Designing a nanobody against a Sulfitobacter acyloxyacyl hydrolase

An arginine sits in a loop of acyloxyacyl hydrolase from Sulfitobacter, just after a pair of aspartates. It belongs to a site built from strands and from loops rich in charged residues and prolines. The binder is a nanobody, and both chains are numbered sequentially, without an antibody numbering scheme. All structures and binding outcomes here are computer predictions, and none comes from an experiment.

The target, possibly a single domain of the protein: MRLPTPHFRLPIRKIVTVAFCALATPLAAQQGAWTGAVFGGVLTSNDFEEVFQPNQIDFVDSQIAGVILGYELRLPDDRWTLGAELQVAKHFGIQTHTEINVPVVLRYHPRNPWPRPLESVAFGIGGSHATALPQVEINNDGATRRNLIYWLFEVEFATPQPSDTVFLRLHHRSDAFGLLDPPAGSNGVVFGLRRSF

The starting nanobody: QVQLQESGGGLVQAGGSLRLSCAAAGRTDDLTYVGWFRQAPGKEREFVGTMRWAFNSAYYADSVKGRFIISRDNAKNTVYLQMNSLKPEDTAVYYCAASRYFFIDESFFRYWGQGTQVTVSS

The predicted pose of the binder on its target:
């Protein structure tokens, strides 16, 4: 019996190269704003929807810290920006691996009379790579993968320095489709400082 | 939506002073930054300084810190650039610009005046 073997391996190197070039080239060619950020926070044992109920958050002994390089473009309607991030994070405590995240980010810039110091809210989704199987995810779900989907929700606040903001972010990894059907992967609450250039 | 008009440009000797004005008209209540850029002949436009509209705080490029002062007259919706200790390298067209985004990069300034020439003779 001669069944064709799966030819899944041929395009991997070429697909990654083409995807990287395609993503990098349009962003680099358009005028926009670079950002840099640092952040830290703590993971929870909660399901995704429970994190939106602050009195029900159960933090675990797993901390995270990281850096973010971002690039954002204004959209035509003056209220939205579209961007991307390269994030490198280190875990501490129960898990000690490194995590790399590359989301696309959609950011809304509220109009007056929104309460000060609110500057923006954002949503993002992208690829996530962990350098080892994350123990928090194993504890939550019994198993996990090193490659998952990264999701973010963020609220960003003004500081006295015009180039600088602070943010509070939900840091989420899962293999689900996010908000509509999320078994828990892992959820963290992170706080950060962002500078635009 | 927002119209910006610069005034106050001219010729001044090195070491002198000059005050530029930027009158803003239209919907100004949603602005985040109003600031100043300049473009010397044959060079790219560069950031000079900006004022955060809501907080009246101002920030400057390193090349002009301590010499230039941005201020605002809320009653007239006017932003000023006081330029002191002027140098020949300050010679440029000065533009007033405004943004509704919280990014200071030039590409986020959507509203621009037509520019006013400043010439500093040695």

Each variant is built on the best design so far and compared with it. Replacements are always in the binder.

Q: Does Y33F+F103S+F108W disrupt the binder's association with the target?

A: Yes, predicted association weakens. These replacements remove a hydroxyl in CDR1 and swap rings in CDR3 for a serine and a larger ring. Neither the start nor this variant has a reliable placement on the target, so contacts cannot explain the loss. The start is retained.

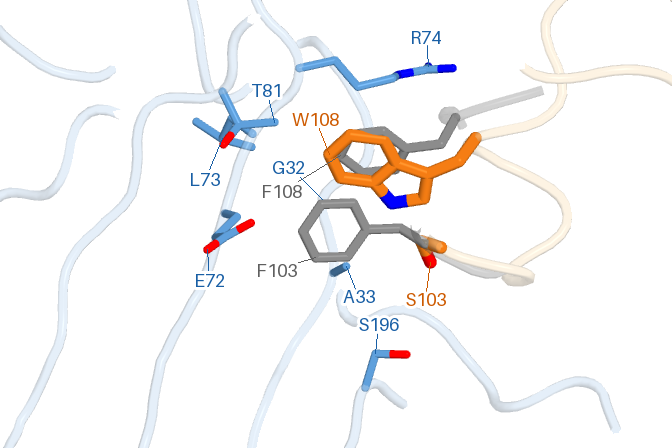
F108W and F103S near target A33, E72 and R74, with old side chains gray, new ones orange and target residues blue. The close-ups each come from a single predicted structure, whose polar contacts are dashed; the text goes by what most predictions agree on, which may be fewer bonds.

Q: True or false: A54Y+R100N+F109Y changes binding very little.

A: False; predicted binding improves greatly, and all three replacements are kept. The binder now has a credible pose. In CDR3, N100 hydrogen bonds to target D78 and its backbone, while Y109 makes no consistent contact. In CDR2, Y54 rests against target R116. A neutral amide may suit this arginine-bearing site better than another arginine, though no single replacement can take the credit.

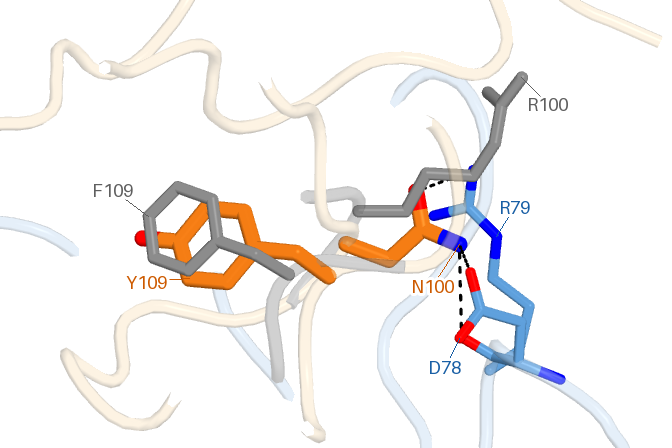
R100N and F109Y with target D78 and R79.

Q: What's the likely effect of F108W alone?

A: Likely a gain in binding, and it is carried forward. In CDR3, F108 lies against target G32, A33, L73 and R74. Tryptophan keeps these contacts and also reaches E72 and T81, suggesting that its larger ring fills the surface better. Elsewhere, binder F55 gains target P160, while binder I104 and R110 lose target F197 and P76, respectively.

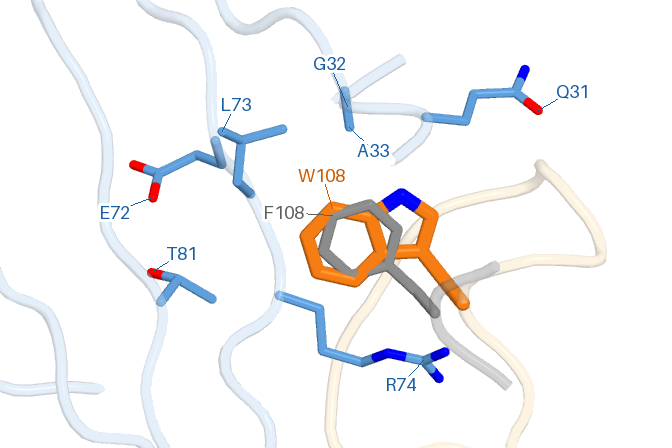
F108W among target G32, A33, E72, L73, R74 and T81.

Q: Does the Y33F variant bind more tightly than the best design so far?

A: No, it is predicted to bind about as tightly and is not kept. Without its hydroxyl, this CDR1 ring loses a hydrogen bond to target E119 and only grazes E119 and P162. Binder R52 also loses its bond to the target R116 backbone. A new salt bridge from binder D30 to target R79 may compensate.

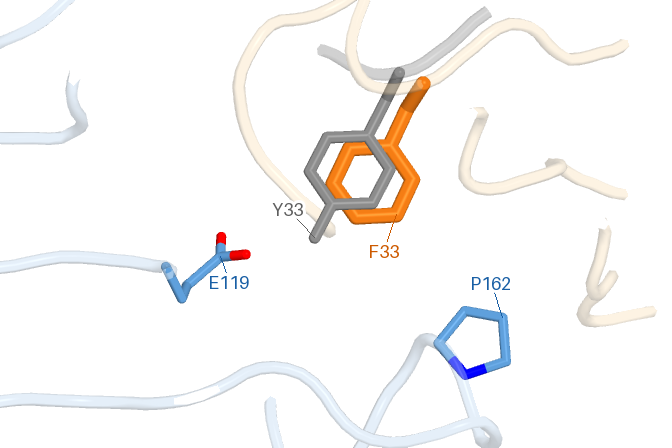
Y33F beside target E119 and P162.

Q: Is Y101K+S107H+R110D an improvement for binding?

A: No, it is a large step backward in predicted binding and is dropped. Before, binder Y101 nestles among target R74, D78, R79, T81 and H109 and hydrogen bonds to the backbone of D78, R79 and W80. The binder's S107 backbone bonds to R74, and its R110 forms a salt bridge with D78. Afterward the pose differs, and none of these CDR3 positions holds a lasting contact. Losing the ring and putting an acid near D78 could both contribute.

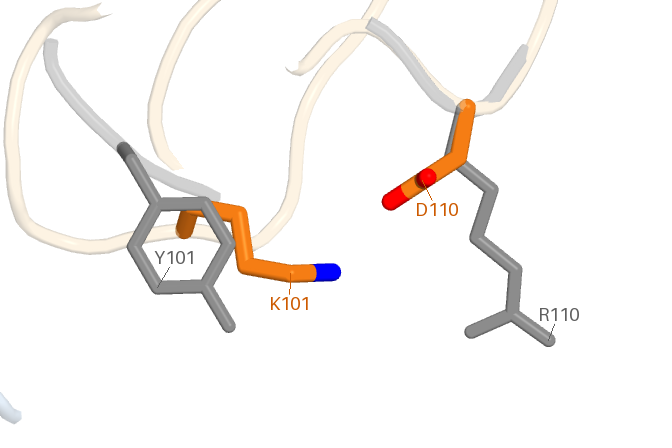
Y101K and R110D, with the old binder laid onto the new pose and no target residue close enough to draw.

Q: Is the interaction likely to be reinforced by Y33F+N56P+S57G+F103S?

A: Yes, likely reinforced, and this becomes the best design so far. F33 again gives up the hydrogen bond to target E119. In CDR2, P56 brushes target T159 and P160, where asparagine had no stable contact, and G57 loosens serine's packing on P160 and P162. In CDR3, S103 abandons phenylalanine's contacts with target A33, T35, E72 and S196. Binder R52 and Y54 also lose their hold on target R116.

These mostly lost contacts do not explain the gain, though proline and glycine might favor a useful CDR2 turn. Y33F alone made little difference, which points toward the other replacements or the combination.

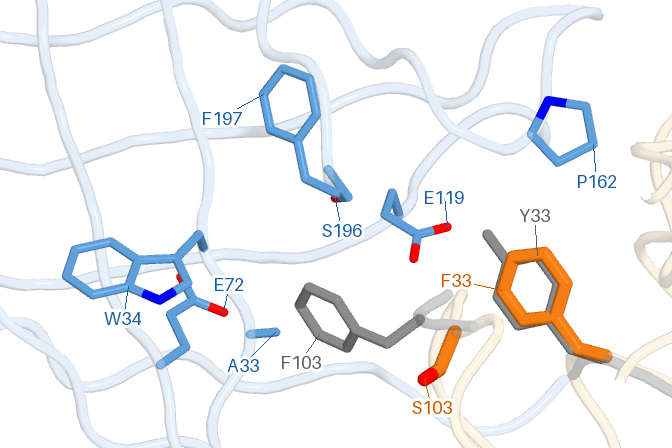
F103S and Y33F with target A33, E72, E119, P162 and S196.

Q: Does F33H disrupt association with the target?

A: No, predicted association is essentially unaffected, and F33 stays. Histidine skims target E119 much as phenylalanine does, but misses P162. Binder Y54 regains target R116, while binder T32 and Y101 lose some contact with R79. Position 33 seems to accept different rings.

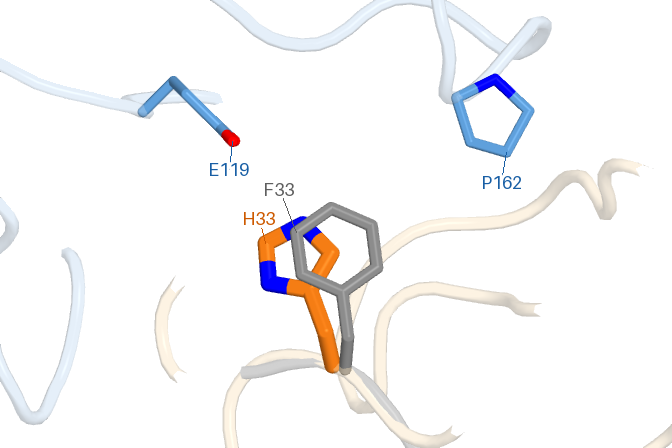
F33H near target E119 and P162.

Q: True or false: D30E+Y101N+S107E changes binding very little.

A: False; predicted binding deteriorates sharply, and the variant is discarded. In CDR1, D30 has a salt bridge to target R111 and a backbone hydrogen bond to R79. Glutamate keeps the charge but lengthens the side chain, asparagine lacks the broad ring of Y101, and E107 adds charge where the binder's backbone meets target R74. No dependable pose remains, and the blame cannot be divided.

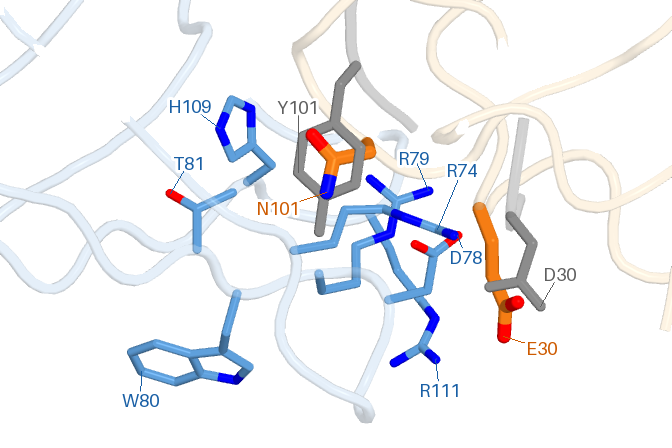
Y101N and D30E, laid onto the earlier design's pose, with target R74, D78, R79 and R111.

Q: What's the likely effect of F33M+G57L+Y101A+R110I?

A: Likely a large loss in binding, with no convincing pose, so none is kept. Binder F33 and G57 have only glancing contacts beforehand, while R110 leans on target D78. Alanine removes the well-connected Y101 ring, making it a natural suspect, although leucine could also strain a turn that glycine allows.

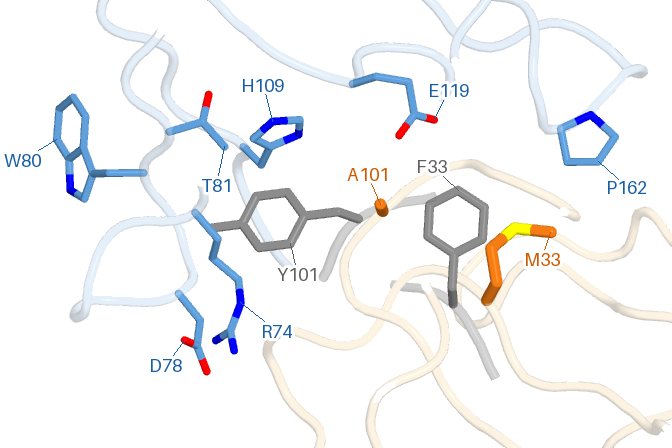
Y101A and F33M with target R74, D78, H109 and E119.

Q: Does the F55Y variant bind more tightly?

A: No, its computed binding is about equal, and F55 stays. This CDR2 ring covers target P117, A158, T159 and P160. Tyrosine keeps all but P160, and binder Y54 picks up target R116. The largely nonpolar patch appears to accept either ring, with no benefit from the hydroxyl.

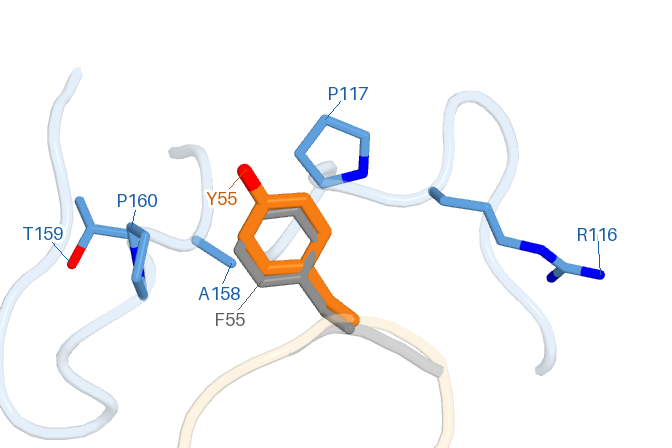
F55Y against target P117, A158, T159 and P160.

Q: Is R110N an improvement for binding?

A: No, it is predicted to be on par and is not adopted. Arginine packs against target D78, whereas asparagine hydrogen bonds to D78 and R74. Binder Y54 again meets target R116. A positive charge at position 110 seems dispensable when a polar side chain takes over.

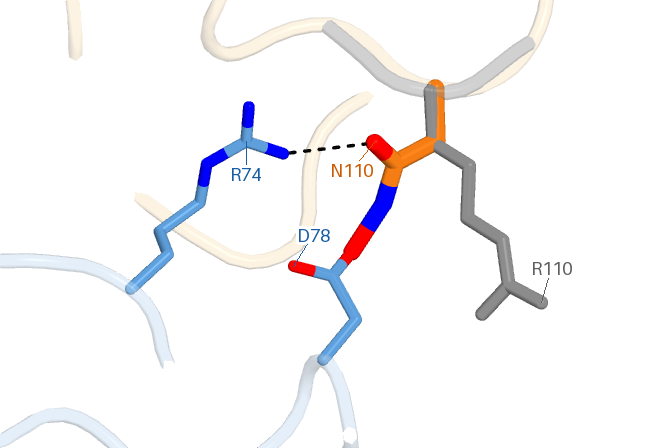
R110N beside target R74 and D78.

Q: Is the interaction likely to be reinforced by L31I?

A: No, it is likely left as is, and L31 remains. Both isomers make only faint contact with target R79, so this CDR1 side chain probably contributes little directly. Neighboring binder D30 loses its backbone bond to R79 at no evident cost.

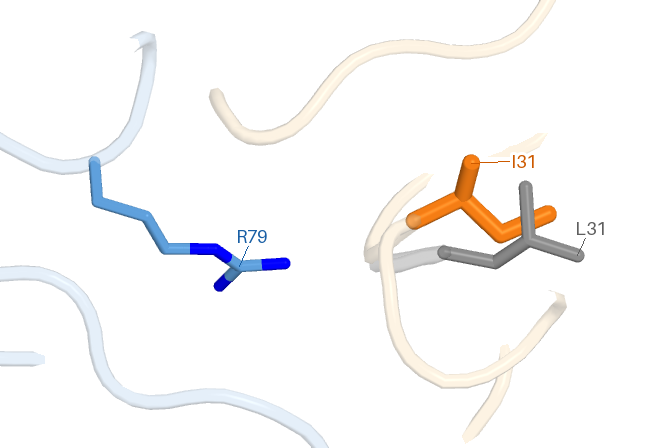
L31I near target R79.

Q: Does G57S+F102Y+W108F disrupt association with the target?

A: Yes, predicted association is severely disrupted, the pose becomes uncertain, and the variant is set aside. Binder F102 packs against target P162, S163 and S196, where an added hydroxyl might not fit. W108F shrinks a ring that spans target G32, A33 and E72 to R74 and bonds to the Q31 backbone. G57S restores a side chain near P160 and P162. An earlier design held a pose with both S57 and F108, so F102Y or the combination is suspect.

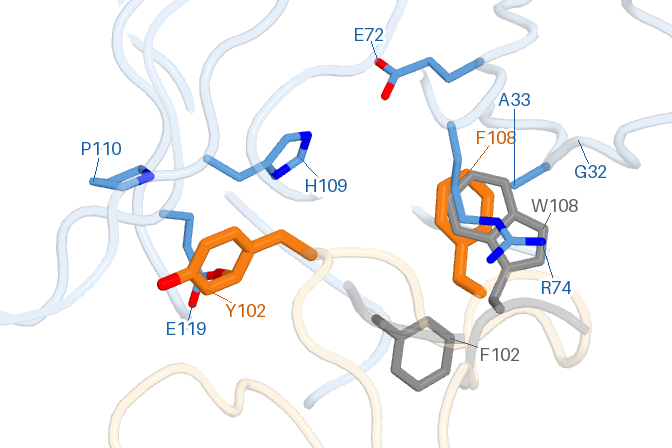
W108F and F102Y with target G32, A33, E72 and R74.

Q: True or false: D30Y+N100H+F102N+D105S changes binding very little.

A: False; modelled binding deteriorates greatly, no trustworthy pose survives, and the variant is dropped. D30Y removes the charge that pairs with target R111. N100H replaces an amide that bonds to D78 and R79, F102N removes the ring against P162, and D105S removes an acid that just reaches Q31. Any of these could matter.

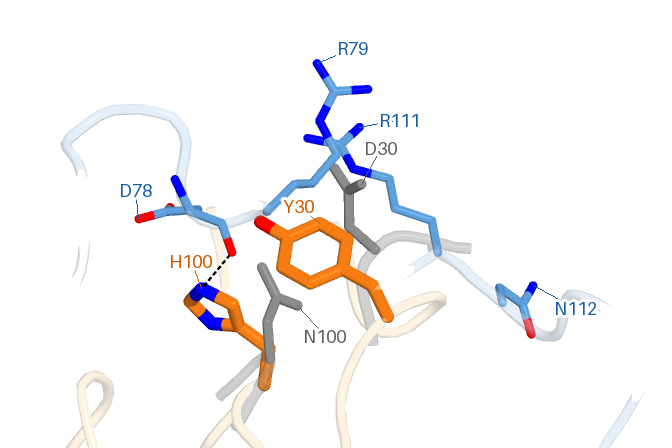
N100H and D30Y with target D78, R79 and R111.

Q: What's the likely effect of D105L?

A: Likely a large loss in binding, and D105 stays. This single CDR3 replacement leaves no reliable pose, which aspartate's slight contact with target Q31 does not explain. Aspartate may help shape the loop or favor a polar environment that leucine cannot satisfy.

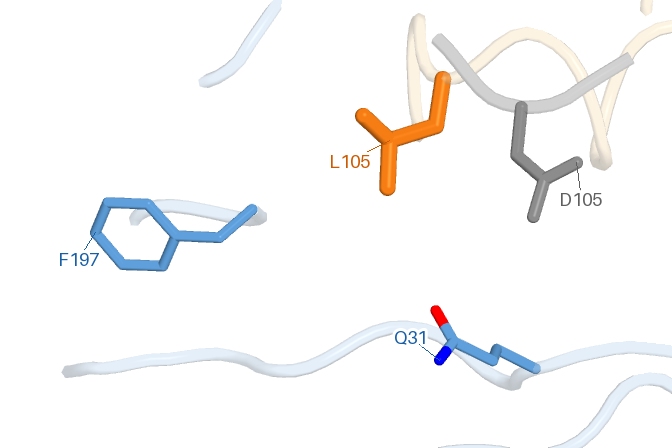
D105L with target Q31 and F197.

Q: Does the P56L variant bind more tightly?

A: No, expected binding is about the same, and P56 is retained. Proline brushes target T159 and P160, while leucine packs more fully on P160. However, binder F55 loses P160, and binder T32 loses its hydrogen bond to target R79. Proline's rigidity therefore seems unnecessary here.

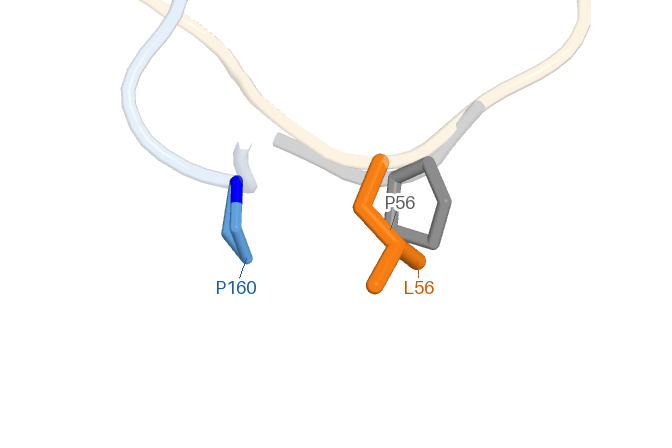
P56L beside target P160.

Q: Is Y54A+N100R+W108F an improvement for binding?

A: No, it is a step backward in predicted binding and is not kept. A54 packs on target R116, which tyrosine only skims. R100 rests on target D78 and R79 but loses asparagine's hydrogen bonds and brings positive charge close to R79 and R111. F108 contacts target Q31, G32 and R74 but gives up A33, E72 and L73, and binder Y101 stops packing on R79. Repulsion and reduced packing are both plausible causes.

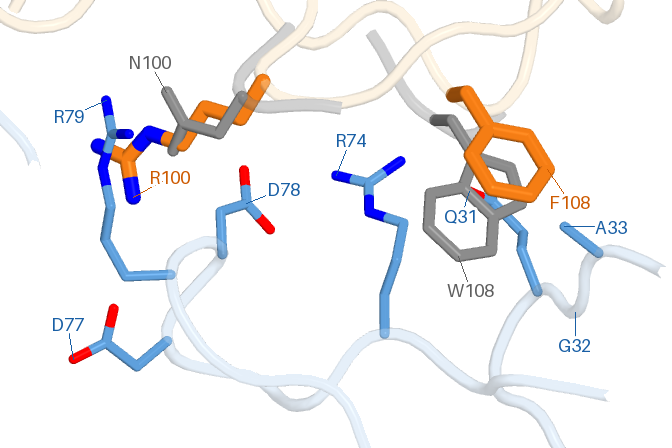
W108F and N100R with target Q31, G32, R74, D78 and R79.

The best design overall carries Y33F+A54Y+N56P+S57G+R100N+F103S+F108W+F109Y. It is predicted to bind far better than the start, with a confidently modelled interface.

Its sequence: QVQLQESGGGLVQAGGSLRLSCAAAGRTDDLTFVGWFRQAPGKEREFVGTMRWYFPGAYYADSVKGRFIISRDNAKNTVYLQMNSLKPEDTAVYYCAASNYFSIDESWYRYWGQGTQVTVSS

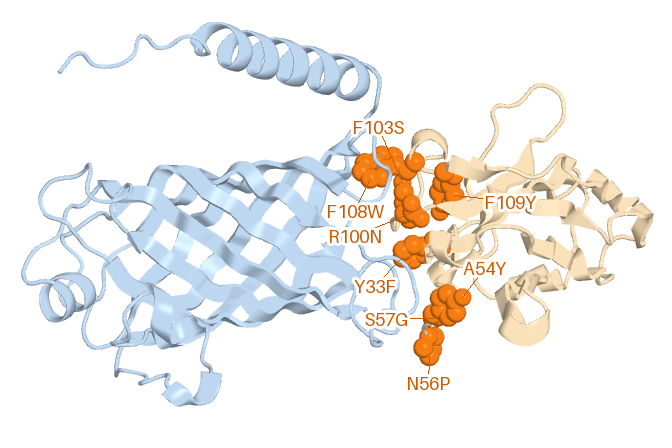
The final complex, with the target pale blue, the binder pale orange and side chains that differ from the start as orange spheres.

The predictions favor an interface centered on binder CDR3. They favor a neutral hydrogen-bonding amide at 100 against target D78 and R79, tyrosine at 101 reaching that loop's backbone, and phenylalanine at 102 against P162 and S196. These preferences are inferred from contacts and combined replacements. Single replacements support tryptophan over phenylalanine at 108, across target G32, A33 and E72 to R74, and aspartate over leucine at 105.

Around this core, the modelled interface pairs binder D30 with target R111, binder R52 with target E119, and an aromatic ring at binder 55 with the P117 and A158 patch. Binder positions 31, 33, 56 and 110 tolerate the single replacements tried. The predictions suggest avoiding added positive charge near target R79 and R111, loss of the rings at binder 101, 102 and 108, and a greasy side chain at 105, however little that position seems to touch.